# Designing a minibinder against FAM72

The target is protein FAM72 from Tubulinosematidae, possibly a single domain of it.

Target sequence: MPPKKDLIDNNLEERIYCLICKECKKNIVKFALKSCLLTNQSINFYSTNIISEEISTVNGYYKAHTCKCKVTDVGCINCGSIVGYHIIQPCTRCLNSKNNGHLWMFYESRVISSDSTNEYLLLDTKKKPIVQDIDVDR

Starting binder sequence: MLEGMTKDQLRGLFFGMLKYLSPQRDELTEAEMELMENPEVKEIYNRAFKKLKLGPEVYSKTEEEKEEIADEFAEVVREVIKELSQ

Computed backbone of the complex, before any changes:
Amino acid sequence: MPPKKDLIDNNLEERIYCLICKECKKNIVKFALKSCLLTNQSINFYSTNIISEEISTVNGYYKAHTCKCKVTDVGCINCGSIVGYHIIQPCTRCLNSKNNGHLWMFYESRVISSDSTNEYLLLDTKKKPIVQDIDVDR
Amino acid sequence: MLEGMTKDQLRGLFFGMLKYLSPQRDELTEAEMELMENPEVKEIYNRAFKKLKLGPEVYSKTEEEKEEIADEFAEVVREVIKELSQ
Repeated sequence: MPPKKDLIDNNLEERIYCLICKECKKNIVKFALKSCLLTNQSINFYSTNIISEEISTVNGYYKAHTCKCKVTDVGCINCGSIVGYHIIQPCTRCLNSKNNGHLWMFYESRVISSDSTNEYLLLDTKKKPIVQDIDVDR
Repeated sequence: MLEGMTKDQLRGLFFGMLKYLSPQRDELTEAEMELMENPEVKEIYNRAFKKLKLGPEVYSKTEEEKEEIADEFAEVVREVIKELSQ
């Protein structure tokens, strides 16, 4: 089993967040990173590739207004609130950029976050490294 | 208060609620926003939303389907108000 030190060294400054829906307070995301838009770093959001049954995509898609990515809205199943978006097909610019590879985005204004890094590190001492679990669907 | 609203006004509340719950929240007027932020209004529309078994899929429905749901919503809101006043 790899020691905690190696995992911590890889992601020491990166915090892991649990997200709840701001409208209904349902837990909707267990493992998210805080990020900013590549095109406007003053806009913050949370991103992940690990989703739960508490959210669902909306049928259909649209082109993002800042790039040519194909996206769809993501809503809380419990209350219907639109909490973020899913990148179905990244555009060429986004594919070629250096990023964390996350395709599920959550608006900072629509969720309440709590830092769950310590809980995540505790679970890691009993299982495979968290980095592997986060990037499971490439 | 929602008790005094006409059926057409309650249908309008449905469309206001959809904007409030979506990125189009900023399209609401100050008066509409004040209404949607009211905790009593939130409780009423959340209960109505659940009685109708609605979810995020409502956003992908056609305008005709949304109008039909708005009619049902108006009736369900009156039921919810009655239940909460007991």

All structures and outcomes described here are model predictions rather than experimental findings.

## Round 1: L21->M + Y45->F

Binder L21, in helix 1, rests against target E23 and S81 and makes backbone hydrogen bonds with I82 and R110. Binder Y45, in helix 3, grazes target E23. The pair comes out far behind the starting design in the prediction. No reliable pose emerges, and the slight contact of Y45 offers little explanation.

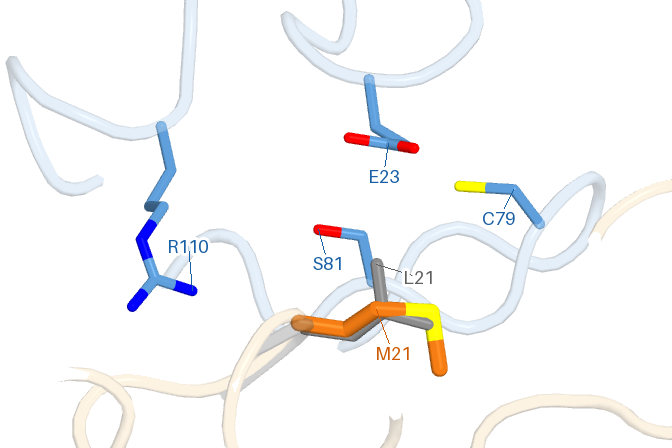
L21->M overlaid on the baseline pose near target E23, C79, S81 and R110, with the old side chain gray, the new one orange and the target blue. Here and below, any dashes link polar atoms that lie close in one sampled model; some don't hold up in repeat predictions, and the text doesn't count them.

## Round 2: R25->Q + F49->L + S60->L

Binder loop residue R25 lies near the like-charged target R110. F49 (helix 3) covers target C79 and G80, and S60 (helix 4) meets target N59. The prediction puts this variant far behind, without a dependable pose. Losing the aromatic ring or crowding target N59 may outweigh any relief from repulsion.

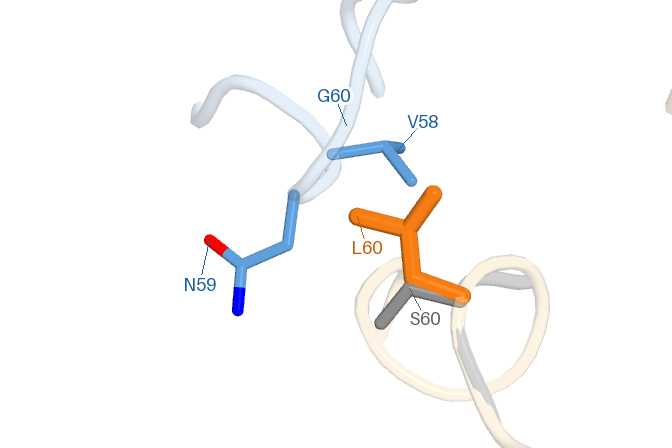
S60->L overlaid on the baseline pose beside target V58, N59 and G60.

## Round 3: Y45->H + K50->R

In binder helix 3, Y45 and K50 only brush target E23 and N78, respectively. The variant comes out ahead in the prediction and becomes the baseline.

H45 hydrogen-bonds to the backbone of target C79, while R50 bonds to the backbone of I77 and N78 and lies against N78. Both side chains plausibly suit a loop with exposed backbone groups, though their contributions cannot be separated. Binder Y20 and Y59 also gain hydrogen bonds, to target E23 and the G80 backbone.

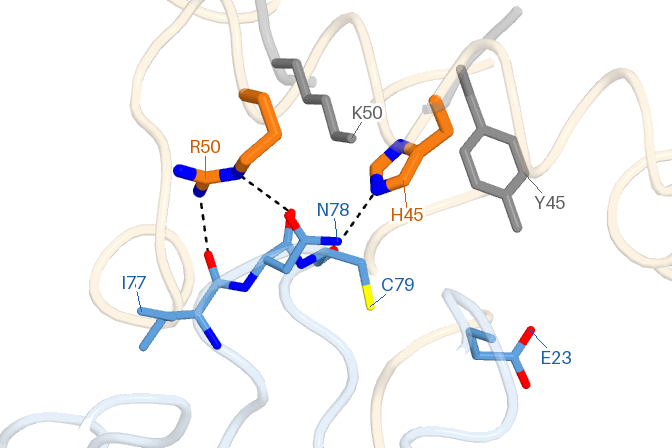
Y45->H + K50->R with target E23, I77, N78 and C79.

## Round 4: L21->E + P23->D + Y59->M

Binder L21 contacts target E23, G80 and S81, and loop residue P23 contacts target I82 and R138. Y59, in helix 4, lies across target V58 and I82 and bonds to the G80 backbone. Together the mutations fall far behind in the prediction and yield no credible pose. Acids near target E23 and hydrophobic I82 may be unwelcome, and methionine lacks the tyrosine hydroxyl.

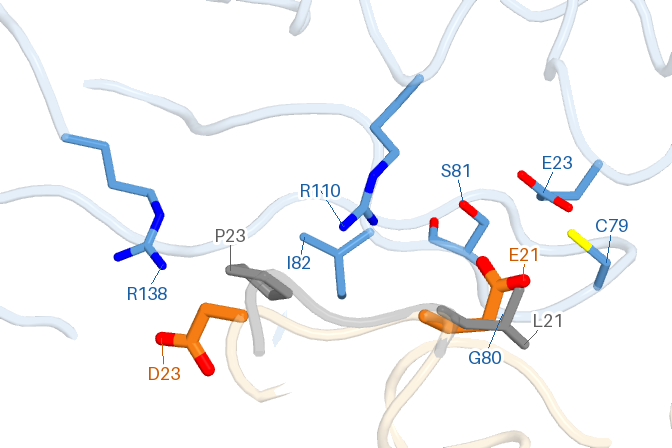
L21->E + P23->D overlaid on the baseline pose, with target E23, C79 to I82, R110 and R138.

## Round 5: Q24->I + R25->Y + L54->V

Binder loop residues Q24 and L54 skim target R138 and I77, respectively, while R25 touches target R110 and forms a salt bridge with E23. The result is far behind the baseline in the prediction, with placement uncertain. The salt bridge cannot survive, but two new β-branched residues could also strain the binder's loops.

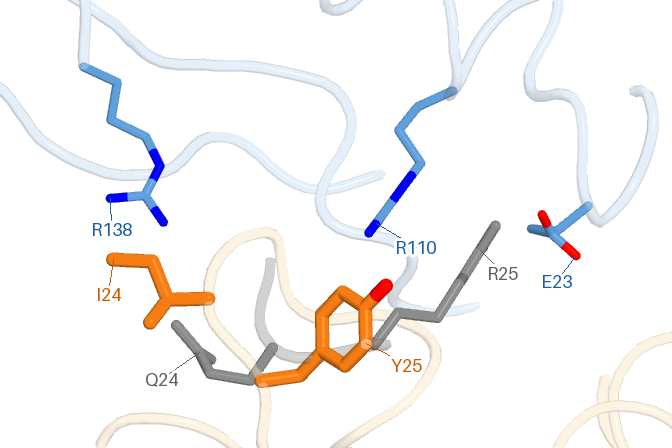
Q24->I + R25->Y overlaid on the baseline pose near target E23, R110 and R138.

## Round 6: F49->A + R50->K

Binder F49 covers target C79 and G80, and R50 bonds to the backbone of target I77 and N78. In the prediction this pair ends far behind, with no trustworthy pose. The starting design held a pose with K50, which casts more suspicion on the missing ring.

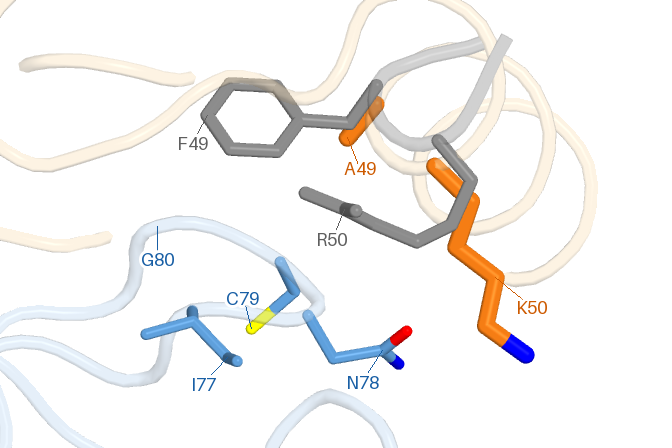
F49->A + R50->K overlaid on the baseline pose along target I77 to G80.

## Round 7: P23->M + M36->A

Binder P23 sits against target I82 and R138, whereas M36, in helix 2, has no persistent target contact. The prediction places the variant ahead, and both mutations enter the baseline.

M23 reaches target Y107 and R138, while A36 stays off the interface. Binder F49 and Y59 add packing on target N78 and G80, respectively, although S22 and R50 each lose a backbone hydrogen bond. Methionine's flexible reach may help, but an indirect effect of A36 remains possible.

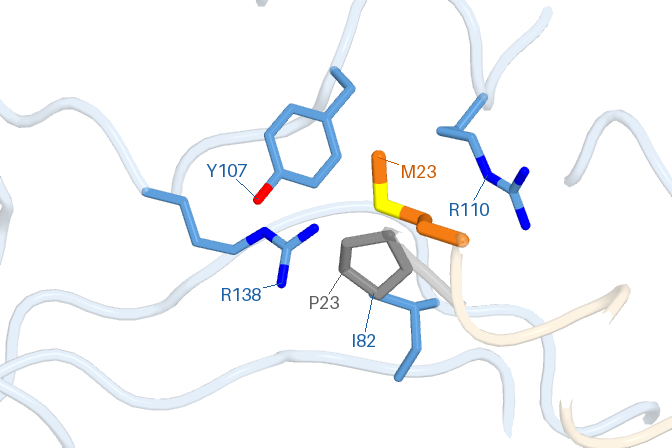
P23->M with target I82, Y107, R110 and R138.

## Round 8: L21->A + N46->T + E57->D

Binder L21 leans on target E23, G80 and S81. N46 (helix 3) lightly touches target C24, N78 and C79, and E57 (helix 4) grazes target T57 and N59. The variant comes out about level in the prediction and is not kept.

A21 loses the packing but retains its backbone bonds to target I82 and R110, suggesting that these matter more. T46 settles against target N78 and C79, perhaps compensating, and D57 makes no lasting contact.

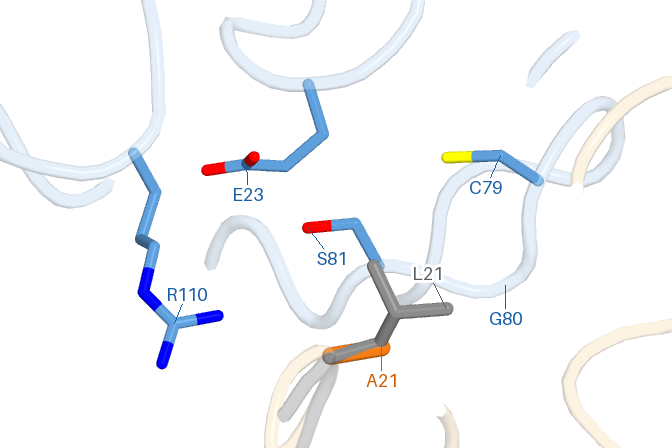
L21->A with target E23, C79, G80, S81 and R110.

## Round 9: H45->Y + E75->D

Binder H45 bonds to the target C79 backbone, while E75, in helix 5, has no regular target contact. These mutations leave the design far behind in the prediction, without a convincing pose. Histidine probably fits here better than the longer tyrosine, although aspartate could also weaken helix 5.

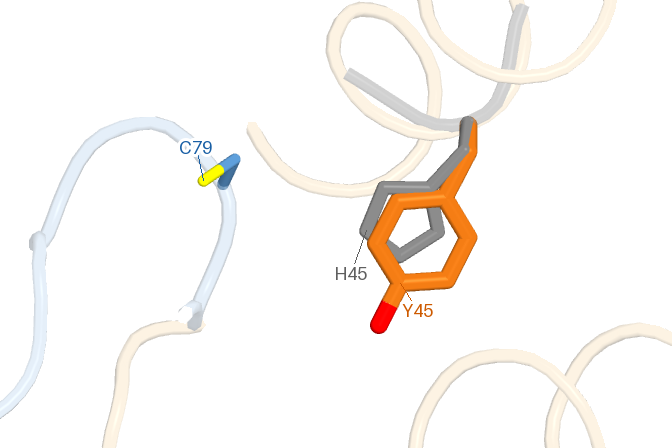
H45->Y overlaid on the baseline pose beside target C79.

## Round 10: M23->L + N46->Q + E57->K

Binder M23 contacts target Y107 and R138, while N46 and E57 remain marginal, near target C79 and N59 respectively. Neither design comes out clearly ahead in the prediction, so the baseline stays.

L23 meets target I82 and Y107. Q46 bonds to the target E23 backbone and packs against C24 and C79, and K57 bonds to target N59 and the T57 backbone. Binder H45 loses its bond to target C79, which may offset these gains.

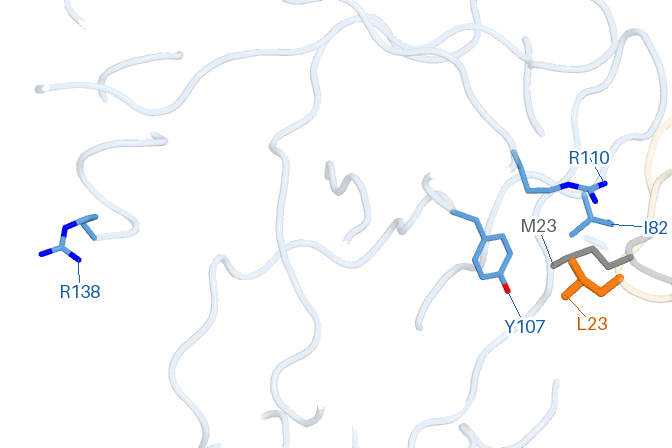
M23->L with target I82, Y107, R110 and R138.

## Round 11: S22->G + G55->S + E57->N

Binder loop residues S22 and G55 glance off target I82 and I77, respectively, and E57 off target T57 and N59. This combination comes out ahead in the prediction and is carried forward whole.

N57 hydrogen-bonds to the target N59 backbone, a natural role for a short amide. G22 remains peripheral and S55 has no stable contact, but either may reshape its loop, and binder M23 now also touches target I82. No single mutation can be credited.

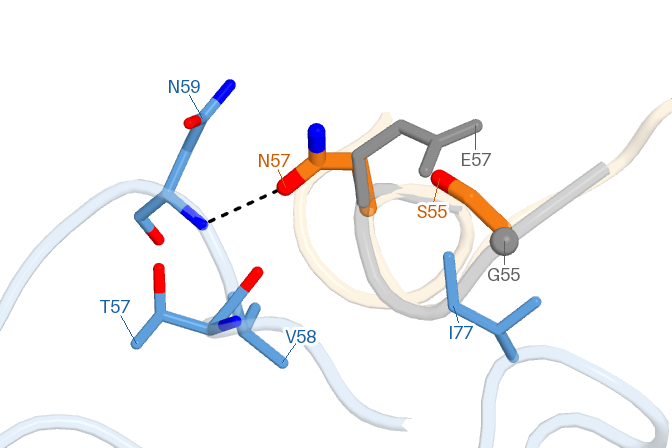
G55->S + E57->N with target T57, V58, N59 and I77.

## Round 12: R25->L + L54->M + Y59->A

Binder R25 pairs with target E23, L54 brushes target I77, and Y59 spans target V58, G80 and I82. Far behind in the prediction, the variant has no well-defined pose. Alanine can replace neither the tyrosine's packing nor its bond to target G80, a plausible cause alongside the lost salt bridge.

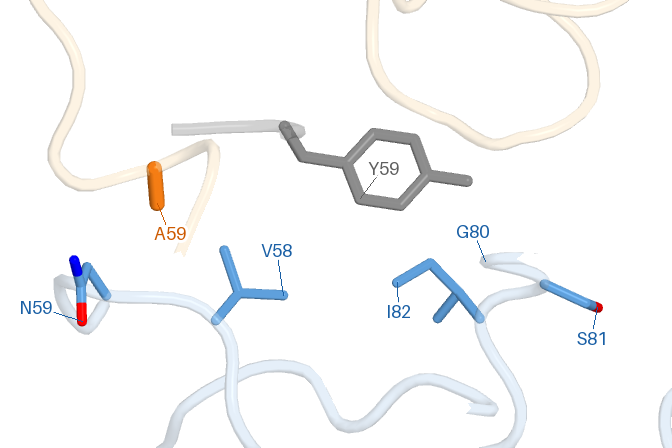
Y59->A overlaid on the baseline pose, with target V58, N59, G80, S81 and I82.

## Round 13: R25->H + P56->Y + Y59->L

Binder P56, in helix 4, nestles against target G75 and I77, while R25 holds its salt bridge and Y59 its packing and hydrogen bond. The prediction again leaves the variant far behind and its position unresolved. Tyrosine may be too bulky for the proline's site, and leucine offers no hydroxyl to target G80.

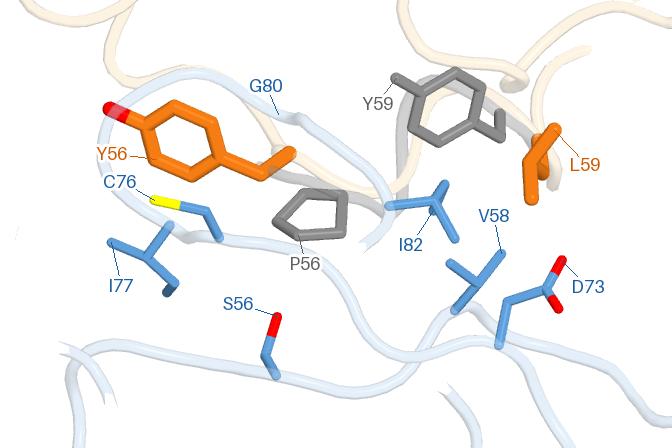
P56->Y + Y59->L overlaid on the baseline pose, with target S56, V58, D73, C76, I77, G80 and I82.

## Round 14: L21->M + R25->S

Binder L21 touches target E23 and S81, and R25 lies between the attraction of target E23 and the repulsion of R110. The pair finishes roughly even with the baseline in the prediction and is not adopted.

M21 reproduces the leucine's contacts, pointing toward Y45->F as the trouble in round 1, albeit in a different background. S25 leaves the interface, so the salt bridge appears dispensable, perhaps because the repulsion disappears with it.

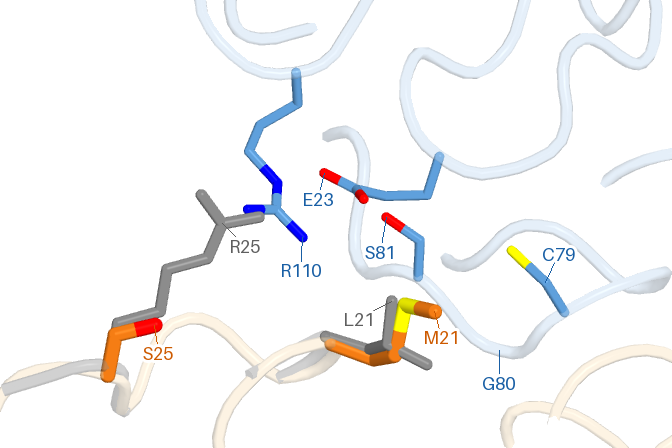
L21->M + R25->S with target E23, C79, G80, S81 and R110.

## Round 15: R50->E + P56->D + N57->L

Binder R50 bonds to target N78, P56 rests on target G75 and I77, and N57 bonds to the target N59 backbone. The three mutations land far behind in the prediction, with no secure pose. Aspartate puts a charge against a largely nonpolar patch, and the other two changes probably disrupt hydrogen bonds.

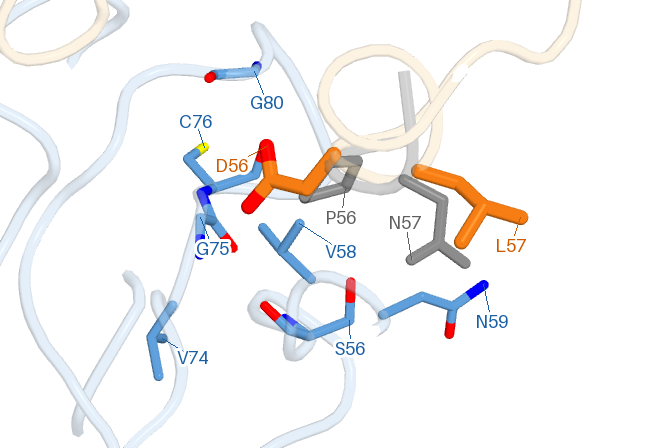
P56->D + N57->L overlaid on the baseline pose, with target S56, V58, N59, V74 to C76 and G80.

## Round 16: R25->I + N57->Y

Binder R25 forms the salt bridge with target E23, and N57 bonds to the target N59 backbone. This variant comes out far behind in the prediction, though it retains a pose.

I25 makes no sustained contact, Y57 trades the hydrogen bond for packing on target V58 and N59, and binder R50 loses its bond to target N78. Since S25 and D57 were tolerated without contacts, the bulk of the replacements may matter more than the bonds they remove.

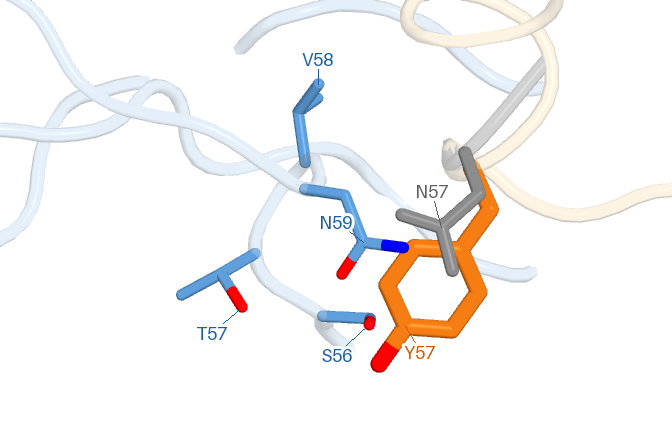
N57->Y with target S56, T57, V58 and N59.

## Round 17: L21->G + F49->L

Binder L21 makes its backbone bonds with target I82 and R110, and F49 covers target N78 to G80. The prediction puts the pair far behind, unable to settle on a pose. Glycine may loosen helix 1, and every variant lacking F49 has fared similarly.

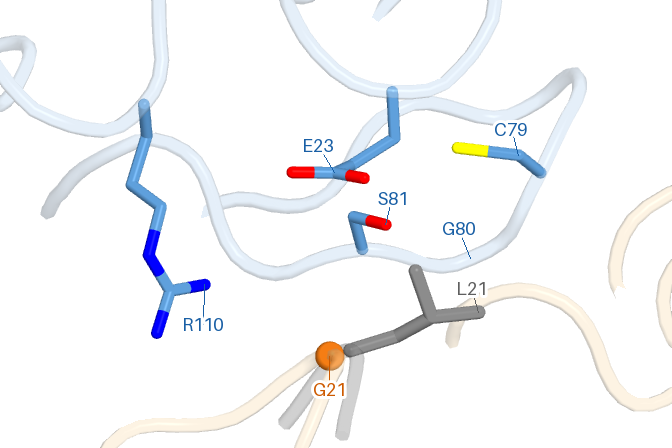
L21->G overlaid on the baseline pose, with target E23, C79, G80, S81 and R110.

## The final design and what the target favors

The best design is that of round 11, which combines S22->G + P23->M + M36->A + Y45->H + K50->R + G55->S + E57->N. It comes out far ahead of the starting design in the prediction, with a confidently modelled interface.

Final binder sequence: MLEGMTKDQLRGLFFGMLKYLGMQRDELTEAEMELAENPEVKEIHNRAFRKLKLSPNVYSKTEEEKEEIADEFAEVVREVIKELSQ

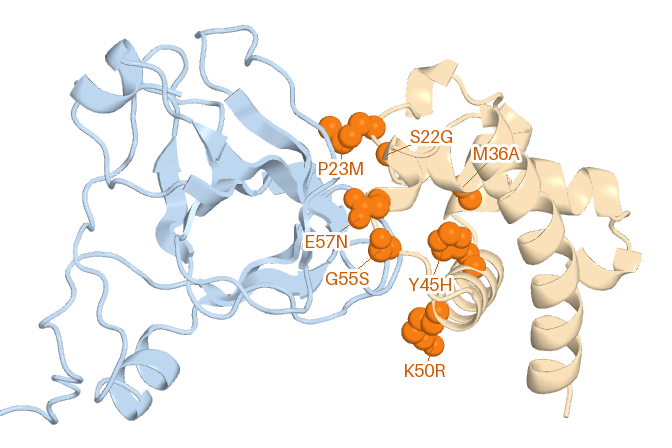
The final complex, with the target pale blue, the binder pale orange and side chains that differ from the start as orange spheres.

The predictions favor a binder that covers the target's I77 to I82 loop and hydrogen-bonds to its backbone. Binder F49 and Y59 supply aromatic surfaces, P56 fits compactly against target G75 and I77, and H45, R50 and N57 bond to target C79, N78 and N59, respectively. Binder position 21 contributes chiefly through its backbone and accepts leucine, methionine or alanine, while position 23 suits methionine or leucine. Binder Y20, R25 and K42 engage target E23, although serine is tolerated at 25.

The predictions disfavor removing the rings at binder positions 49 and 59, placing acids at 21, 23, 50 or 56, and putting glycine at 21. Bulky hydrophobic or aromatic replacements at 25, 45, 56 and 57 also fare poorly. Because every round combines mutations, these preferences remain inferences.